Design review of a nanobody against an archaeal DUF2769 domain-containing protein

The target was a DUF2769 domain-containing protein from Archaea, possibly a single domain of it: MEKFLQIAKSMEGMSKEELAKSLEGKKSMCICGNCPSYDECTKNKEELLFCAIGKSECMITMKGCVCPSCPVTSDMGLTHSYFCTRGSEKQQRGM

The starting nanobody, numbered sequentially along its chain, was: EVQLVESGGGLVQPGGSLRLSCAASDYTVDFNLMGWYRQAPGKGREFVAAIDSEGEAIYADSVKGRFTISRDNSKNTVYLQMNSLRAEDTAVYYCAASDPGGSYGYYWGQGTQVTVSS

In silico complex, binder last:
């Protein structure tokens, strides 16, 4: 089974408390705050981890994407990018 | 409880080299990803490098070609070989490890100081 699918299945089995801790840990590894496309709106809302949570509530003007070199991409086996404007990995896969 | 312990930091001249090590206290945890972040005074934490259990590495652009990450899975230990060091590499270097398939899988060390100064 593909790495992302194994991880997604594991996360479905988590309690709400366990999931919150898992997402907090992933945010600690997240590099979205250093992306050229991360703007004042995303900073003020403290948005991170778009790959798992979903697209930004902000109107982002894309200036590039750092997701392919993000440790969360490697850790979760992510295959998409531009999550902040296109949605999470699950959303982009139609899950 | 798993603890990550960094070592190998120190004072070095520009152009010099250091090798950092980070060992996990519990050999029974199979980490998926191990890696390094760094934080300079007054700045945010910055990703440096990470390596998965199959040996696939990723690097921040600022260190690519100068730093090499490696790991020894039998010792739950990750290494960072830092060459061609520059003043801007001065920071506290933090080891990180994750097991995203497990519900508890995000761990950080307490840091080791690297200072690059003439």
């Amino acid at each position: 089974m593909e790495k992302f699918l194994q991880i997604a299945k594991s996360m479905e089995g988590m309690s709400k408390e366990e999931l919150a801790k898992s997402l907090e840990g992933k945010k600690s590894m997240c590099i979205c705050g250093n992306c050229p496309s991360y703007d004042e709106c995303t900073k003020n809302k403290e948005e991170l981890l778009f790959c798992a949570i979903g697209k930004s509530e902000c109107m982002i003007t894309m200036k590039g994407c750092v997701c392919p070199s993000c440790p969360v991409t490697s850790d979760m086996g992510l295959t998409h990018s531009y999550f902040c404007t296109r949605g999470s990995e699950k959303q982009q896969r139609g899950m | 409880e798993v603890q990550l312990v960094e070592s190998g930091g120190g004072l070095v001249q520009p152009g010099g080299s250091l090798r950092l090590s980070c060992a996990a206290s519990d050999y029974t945890v199979d980490f998926n990803l191990m890696g390094w972040y760094r934080q300079a005074p007054g700045k945010g934490r910055e990703f440096v490098a990470a390596i998965d259990s199959e040996g696939e590495a990723i690097y921040a652009d600022s260190v690519k070609g100068r730093f090499t990450i490696s790991r020894d899975n039998s010792k739950n230990t990750v290494y960072l070989q830092m060459n061609s060091l520059r003043a801007e590499d001065t920071a506290v270097y933090y080891c990180a490890a994750s097991d995203p398939g497990g519900s508890y899988g995000y761990y950080w060390g307490q840091g080791t100081q690297v200072t690059v100064s003439s």

All structures and changes in binding described here were computed predictions, not laboratory measurements.

The first mutant changed S to R at binder position 98, in CDR3. Basically, this pushed predicted binding sharply downward. S98 had hydrogen-bonded to target D75, and with arginine the model found no reliable way to dock the binder. Arginine can pair with aspartate, so its length was a likelier problem than its charge.

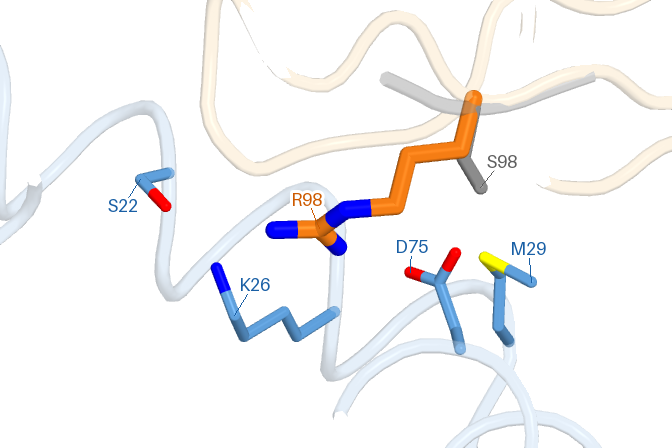
S to R at position 98, overlaid on the earlier pose near target K26, M29 and D75, with the old side chain gray, the new one orange and target residues blue. Each close-up shows one of several predicted models, with close polar atoms joined by dashes; a bond that most other predictions lack is treated as absent in the text.

With I to V at position 58 in CDR2 and G to D at position 102 in CDR3, the modelled association seemed to deteriorate greatly. Binder I58 had rested against target P71, while binder G102 had only grazed target M14. The mutant had no dependable pose, and the cost of shortening a hydrophobic side chain could not be separated from that of putting a charge in the loop.

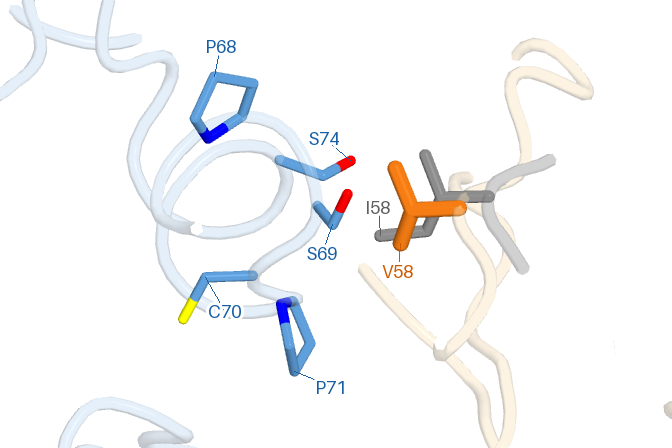
I to V at position 58, near target S69, C70, P71 and S74.

The mutant with I to A at position 58 was, by the model's reckoning, a much weaker binder than the incumbent, still the starting design. Alanine removed most of the side chain that had met target P71, and no convincing complex remained. This suggested that nonpolar contact with the proline ring helped anchor the binder.

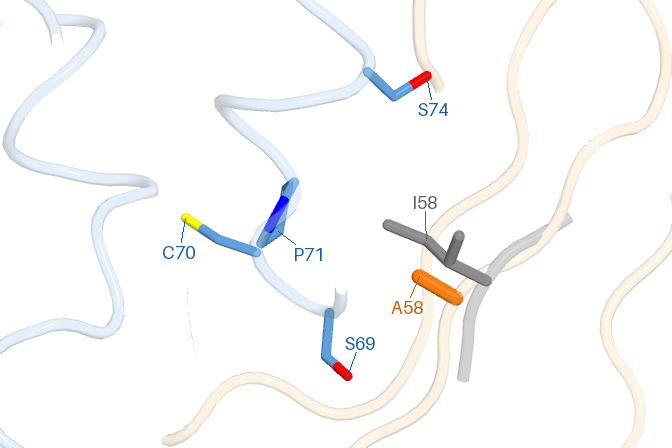
I to A at position 58, near target S69, C70, P71 and S74.

Changing D to R at position 52, in CDR2, moved predicted binding essentially nowhere, and the change was not kept. The aspartate had brushed target K3 and S74, whereas arginine lay against S74 and hydrogen-bonded to its backbone. The site apparently had room for a long side chain of opposite charge, but the new contacts brought no net benefit.

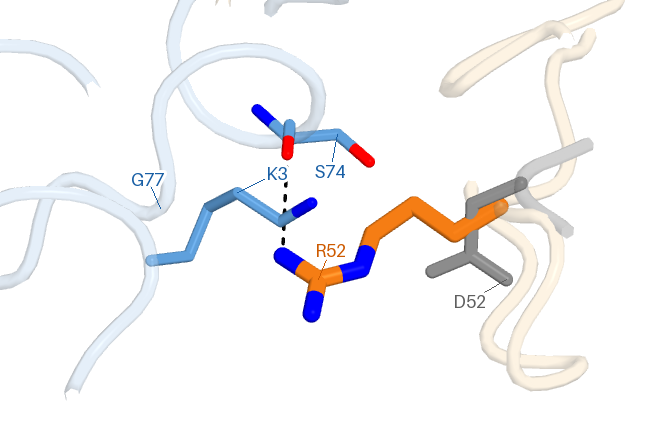
D to R at position 52, near target K3, S74 and G77.

With S to A at position 98, the computed association appeared to weaken severely. Alanine lacked the hydroxyl that had bonded to target D75, and the binder could no longer be placed with confidence. Since alanine added no bulk, the hydrogen bond itself probably mattered.

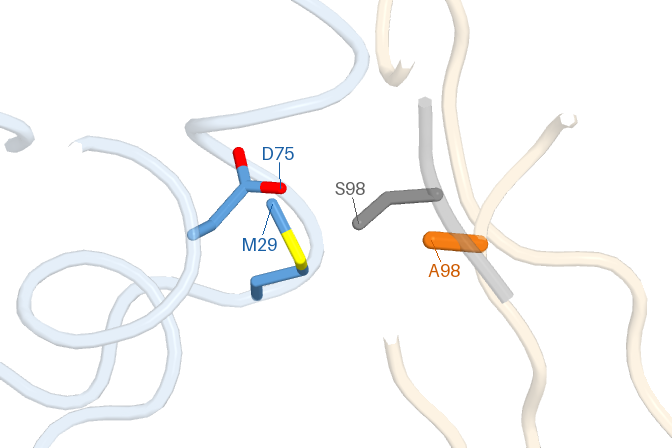
S to A at position 98, beside target M29 and D75.

The mutant with S to T at position 98 was predicted to bind more weakly than the incumbent. Threonine kept the hydrogen bond to target D75 and added packing against target M29 and D75. Its hydroxyl plausibly explained why it fared better than alanine or arginine, while its extra methyl group may have crowded a site that suited serine.

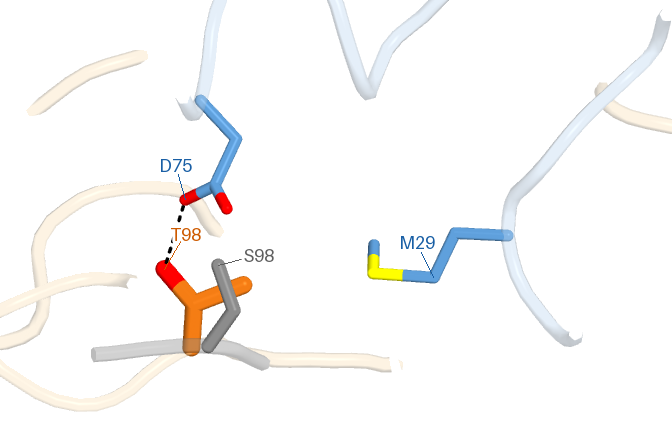
S to T at position 98, beside target M29 and D75.

Changing P to L at position 100, in CDR3, pushed predicted binding upward, and this mutant became the incumbent. Proline had sat against target I7 and D75, yet leucine made no consistent contact with the target, so the contacts did not explain the gain. Removing proline's backbone restraint may have let the loop settle differently.

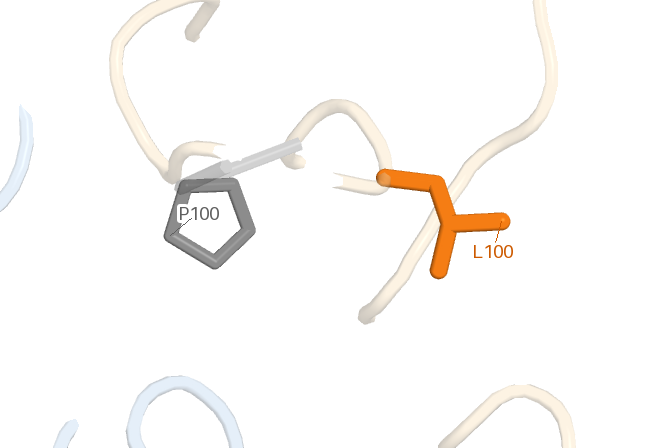
P to L at position 100, with the earlier binder overlaid on the mutant's pose.

With A to V at position 96 and S to H at position 98, both in CDR3, the modelled association seemed to fall far below the incumbent's. Binder A96 had lightly touched target M29, and binder S98 had bonded to target D75. No reliable pose emerged. The loss fitted the earlier sensitivity of position 98, although the larger valine could also have contributed.

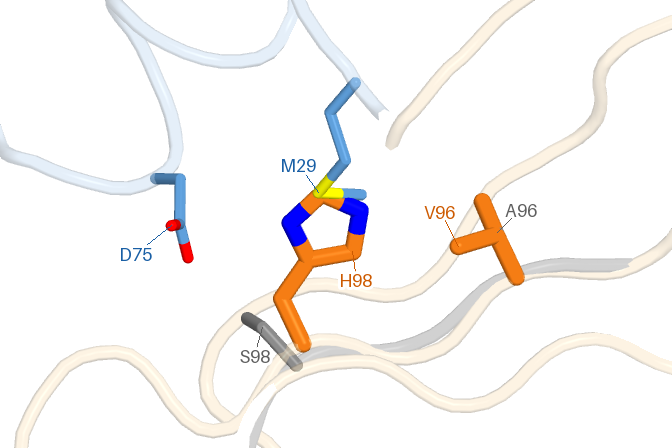
A to V at position 96 and S to H at position 98, overlaid on the earlier pose beside target M29 and D75.

Changing Y to F at position 106, in CDR3, gave what the model judged a weaker binder than the incumbent. Tyrosine had packed against target G25, K26 and M29 and hydrogen-bonded to target K26 and D75. Phenylalanine retained only the G25 and M29 contacts, and binder W108 also lost its packing against target S28. The tyrosine hydroxyl thus appeared to tie the ring to its polar neighbours.

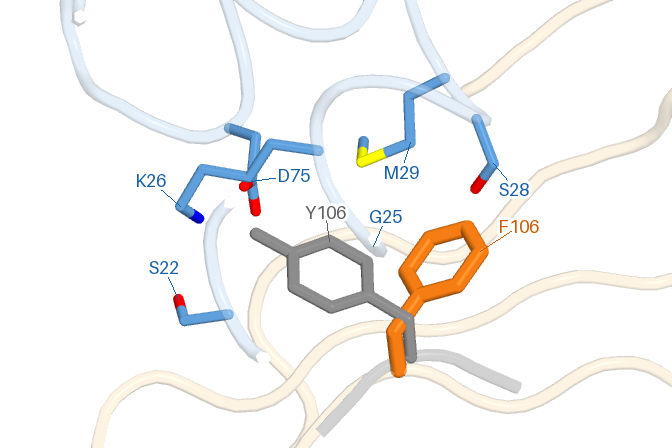
Y to F at position 106, among target G25, K26, S28, M29 and D75.

Together, G to P at position 101 and S to D at position 103, both in CDR3, drove predicted binding downward. In the incumbent, G101 had no persistent target contact, and proline gained packing against target K3 and I7. Position 103 traded a marginal contact with target S22 for one with target S10. Loop stiffening or the added charge may have outweighed the new packing, but neither change was tested alone.

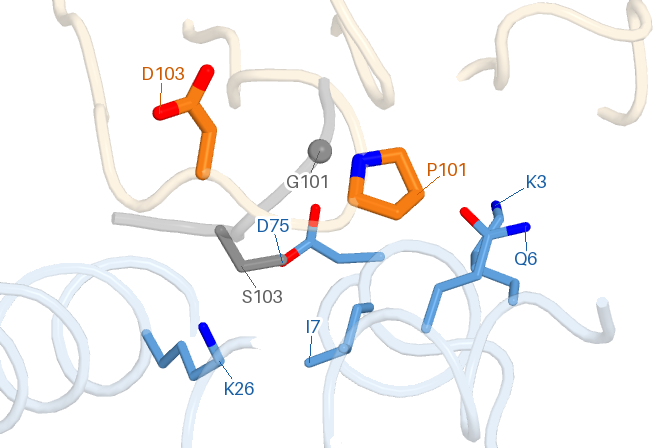
G to P at position 101 and S to D at position 103, with target K3, Q6, I7, K26 and D75.

With D to Y at position 52 and G to K at position 102, the computed association seemed to deteriorate sharply. Binder D52 had only skimmed target K3 and S74, as binder G102 had target S10, M14, S22 and K26. The mutant yielded no trustworthy pose to explain the loss. Position 52 had earlier accepted a large arginine, which cast some suspicion on the lysine without clearing the tyrosine.

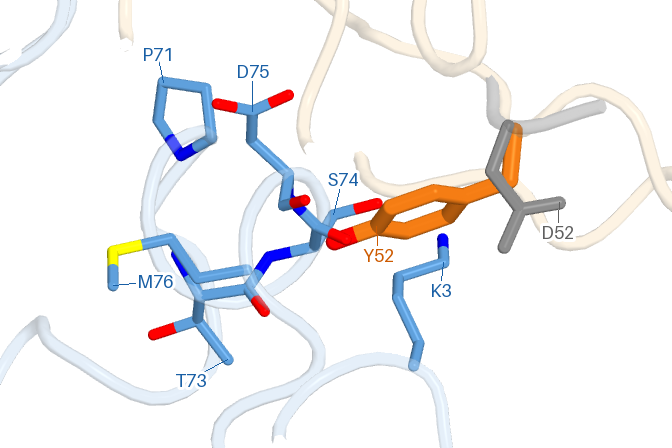
D to Y at position 52, overlaid on the earlier pose near target K3, P71, S74 and D75.

The mutant with N to R at position 32, in CDR1, and G to A at position 102 was, in the model's estimate, a stronger binder than the incumbent. It became the incumbent, carrying L100 forward as well. Asparagine had hydrogen-bonded to target K3 and to both the side chain and backbone of target D75. Arginine gave up the K3 bond, kept the backbone bond, formed a salt bridge with D75 and packed against target I7 and D75.

Binder A102 had no stable target contact, but binder S103 gained a hydrogen bond to target S10, and binder Y104 gained packing against target S22. Charge pairing with D75 and a reshaped CDR3 were both plausible causes, and neither change could take sole credit.

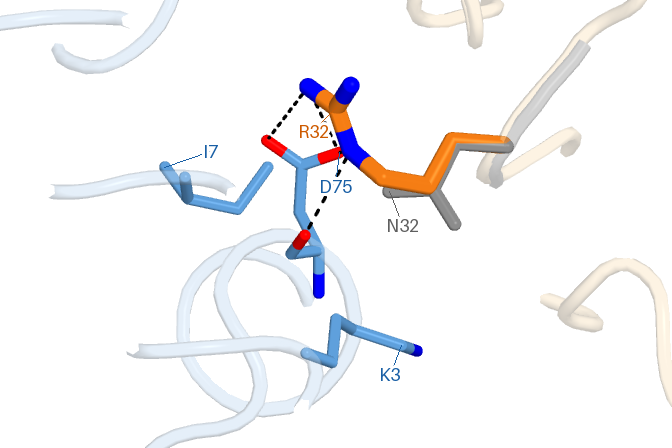
N to R at position 32, near target K3, I7 and D75.

Changing S to R at position 103 and Y to K at position 106 sent predicted binding steeply downward. Binder S103 had hydrogen-bonded to target S10 and, through its own backbone, to target S22 and K26. Binder Y106 had spanned target G25, K26, M29 and D75. The model could not settle on a complex, perhaps because the ring was gone or because the new positive charges lay near target K26.

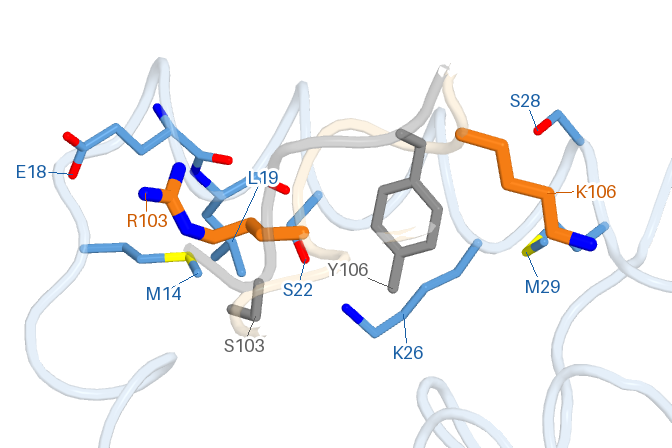
S to R at position 103 and Y to K at position 106, overlaid on the earlier pose with target E18, S22, K26 and M29.

With S to Y at position 103 and Y to M at position 104, in CDR3, the modelled association appeared to weaken. Position 103 lost its hydrogen bonds and only brushed target M14 and E18. Binder Y104 had lain across target M14, E18, K21 and S22, whereas methionine met target I7 and M14. The pair seemed to loosen the loop's hold on the helix bearing target S22.

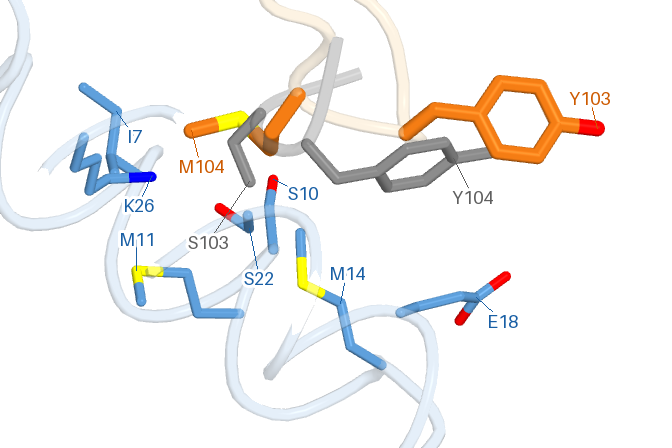
S to Y at position 103 and Y to M at position 104, with target I7, S10, M14, E18 and S22.

The mutant with R to N at position 32 and L to F at position 33, both in CDR1, was computed to be a far weaker binder than the incumbent. The reversion removed the salt bridge to target D75, and phenylalanine replaced a leucine that had fitted against target P71 and D75. No credible pose remained. Earlier designs had docked with N32, so crowding by the ring was a reasonable but untested inference.

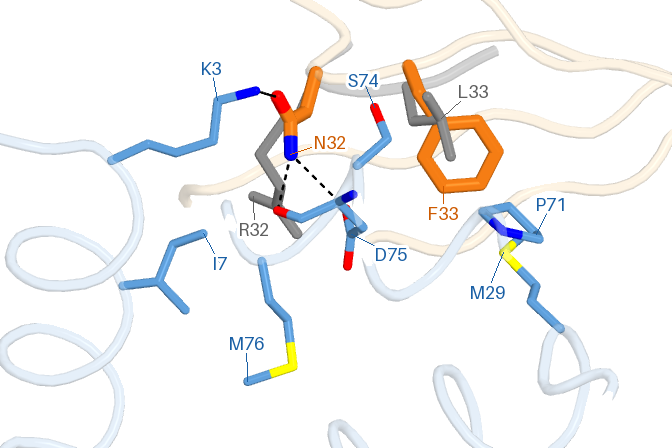
R to N at position 32 and L to F at position 33, near target K3, I7, P71 and D75.

Changing D to E at position 52 and Y to E at position 104 pushed expected binding a long way down. In this incumbent D52 had formed a salt bridge with target K3, which E52 exchanged for a hydrogen bond to target S74. Binder E104 kept only the contact with target M14 and may have been repelled by target E18. Binder R32 also lost its packing and its backbone bond to target D75, and sat near the like charge of target K3. New packing of binder L100 against target D75 evidently did not compensate.

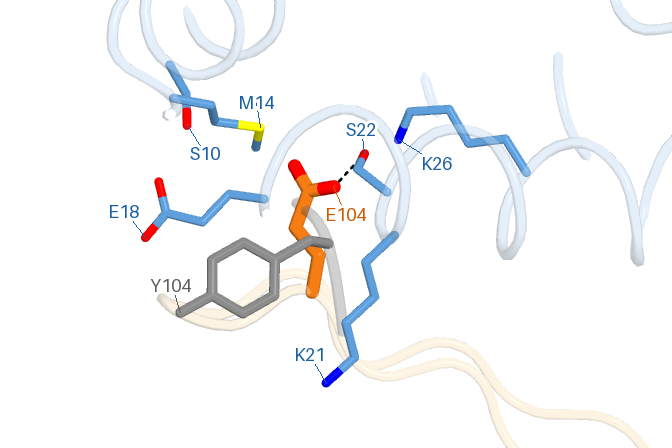
Y to E at position 104, near target M14, E18, K21 and S22.

With Y to P at position 106, the predicted association seemed to worsen drastically, leaving no dependable pose. Proline could supply neither the aromatic surface against target G25, K26 and M29 nor the hydrogen bonds to target K26 and D75. It may also have distorted the backbone.

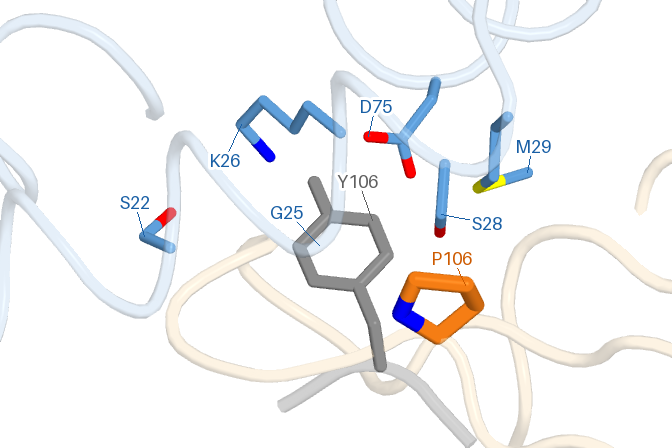
Y to P at position 106, among target G25, K26, M29 and D75.

The mutant with Y to L at position 106 was, by the model's account, a much weaker binder than the incumbent. Leucine could not reproduce tyrosine's bonds to target K26 and D75, and the binder was not reliably placed. Phenylalanine had cost less in an earlier incumbent, suggesting that a flat ring suited the surface at target G25 and M29 better than a branched chain did.

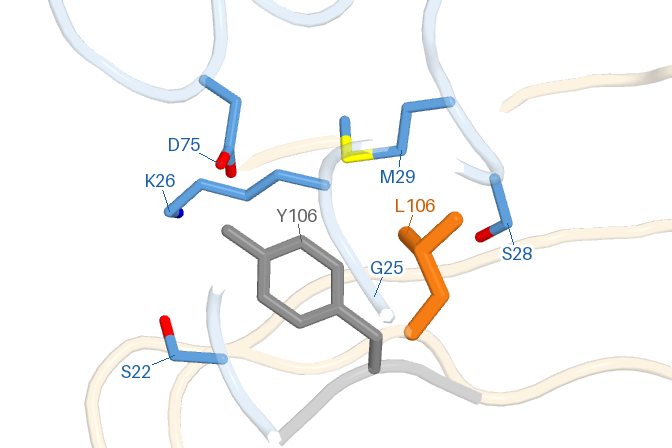
Y to L at position 106, among target G25, K26, M29 and D75.

The best design overall carried N to R at position 32, P to L at position 100 and G to A at position 102. It was predicted to bind better than the start, with moderate confidence in its interface. Its sequence was: EVQLVESGGGLVQPGGSLRLSCAASDYTVDFRLMGWYRQAPGKGREFVAAIDSEGEAIYADSVKGRFTISRDNSKNTVYLQMNSLRAEDTAVYYCAASDLGASYGYYWGQGTQVTVSS

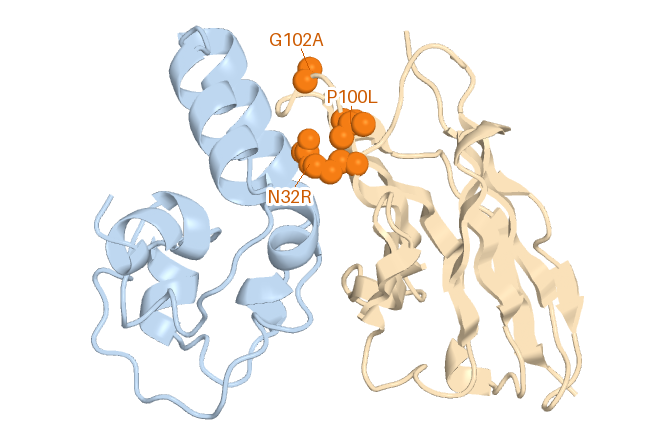
The whole final complex, with the target pale blue, the binder pale orange and side chains differing from the start as orange spheres.

The predictions favored a binder that surrounded target D75 with a small hydroxyl side chain at position 98 and a tyrosine at 106, joined by an arginine at 32, whose gain was seen only alongside A102. They also favored nonpolar cover of target P71 by binder L33, F47 and I58. Binder S103 and Y104 supplied hydrogen bonds and aromatic packing around target S22, and binder D52 paired with target K3. Framework Y37, R45 and W108 held target S28 and M29 but were never varied.

Leucine was preferred to proline at position 100 despite lacking a lasting contact. The predictions argued against replacing S98 or Y106 and against cutting I58 down to alanine. On the weaker evidence of paired changes, they also disfavored charges at positions 102 to 104, loss of the ring at 104 and extra bulk at 33.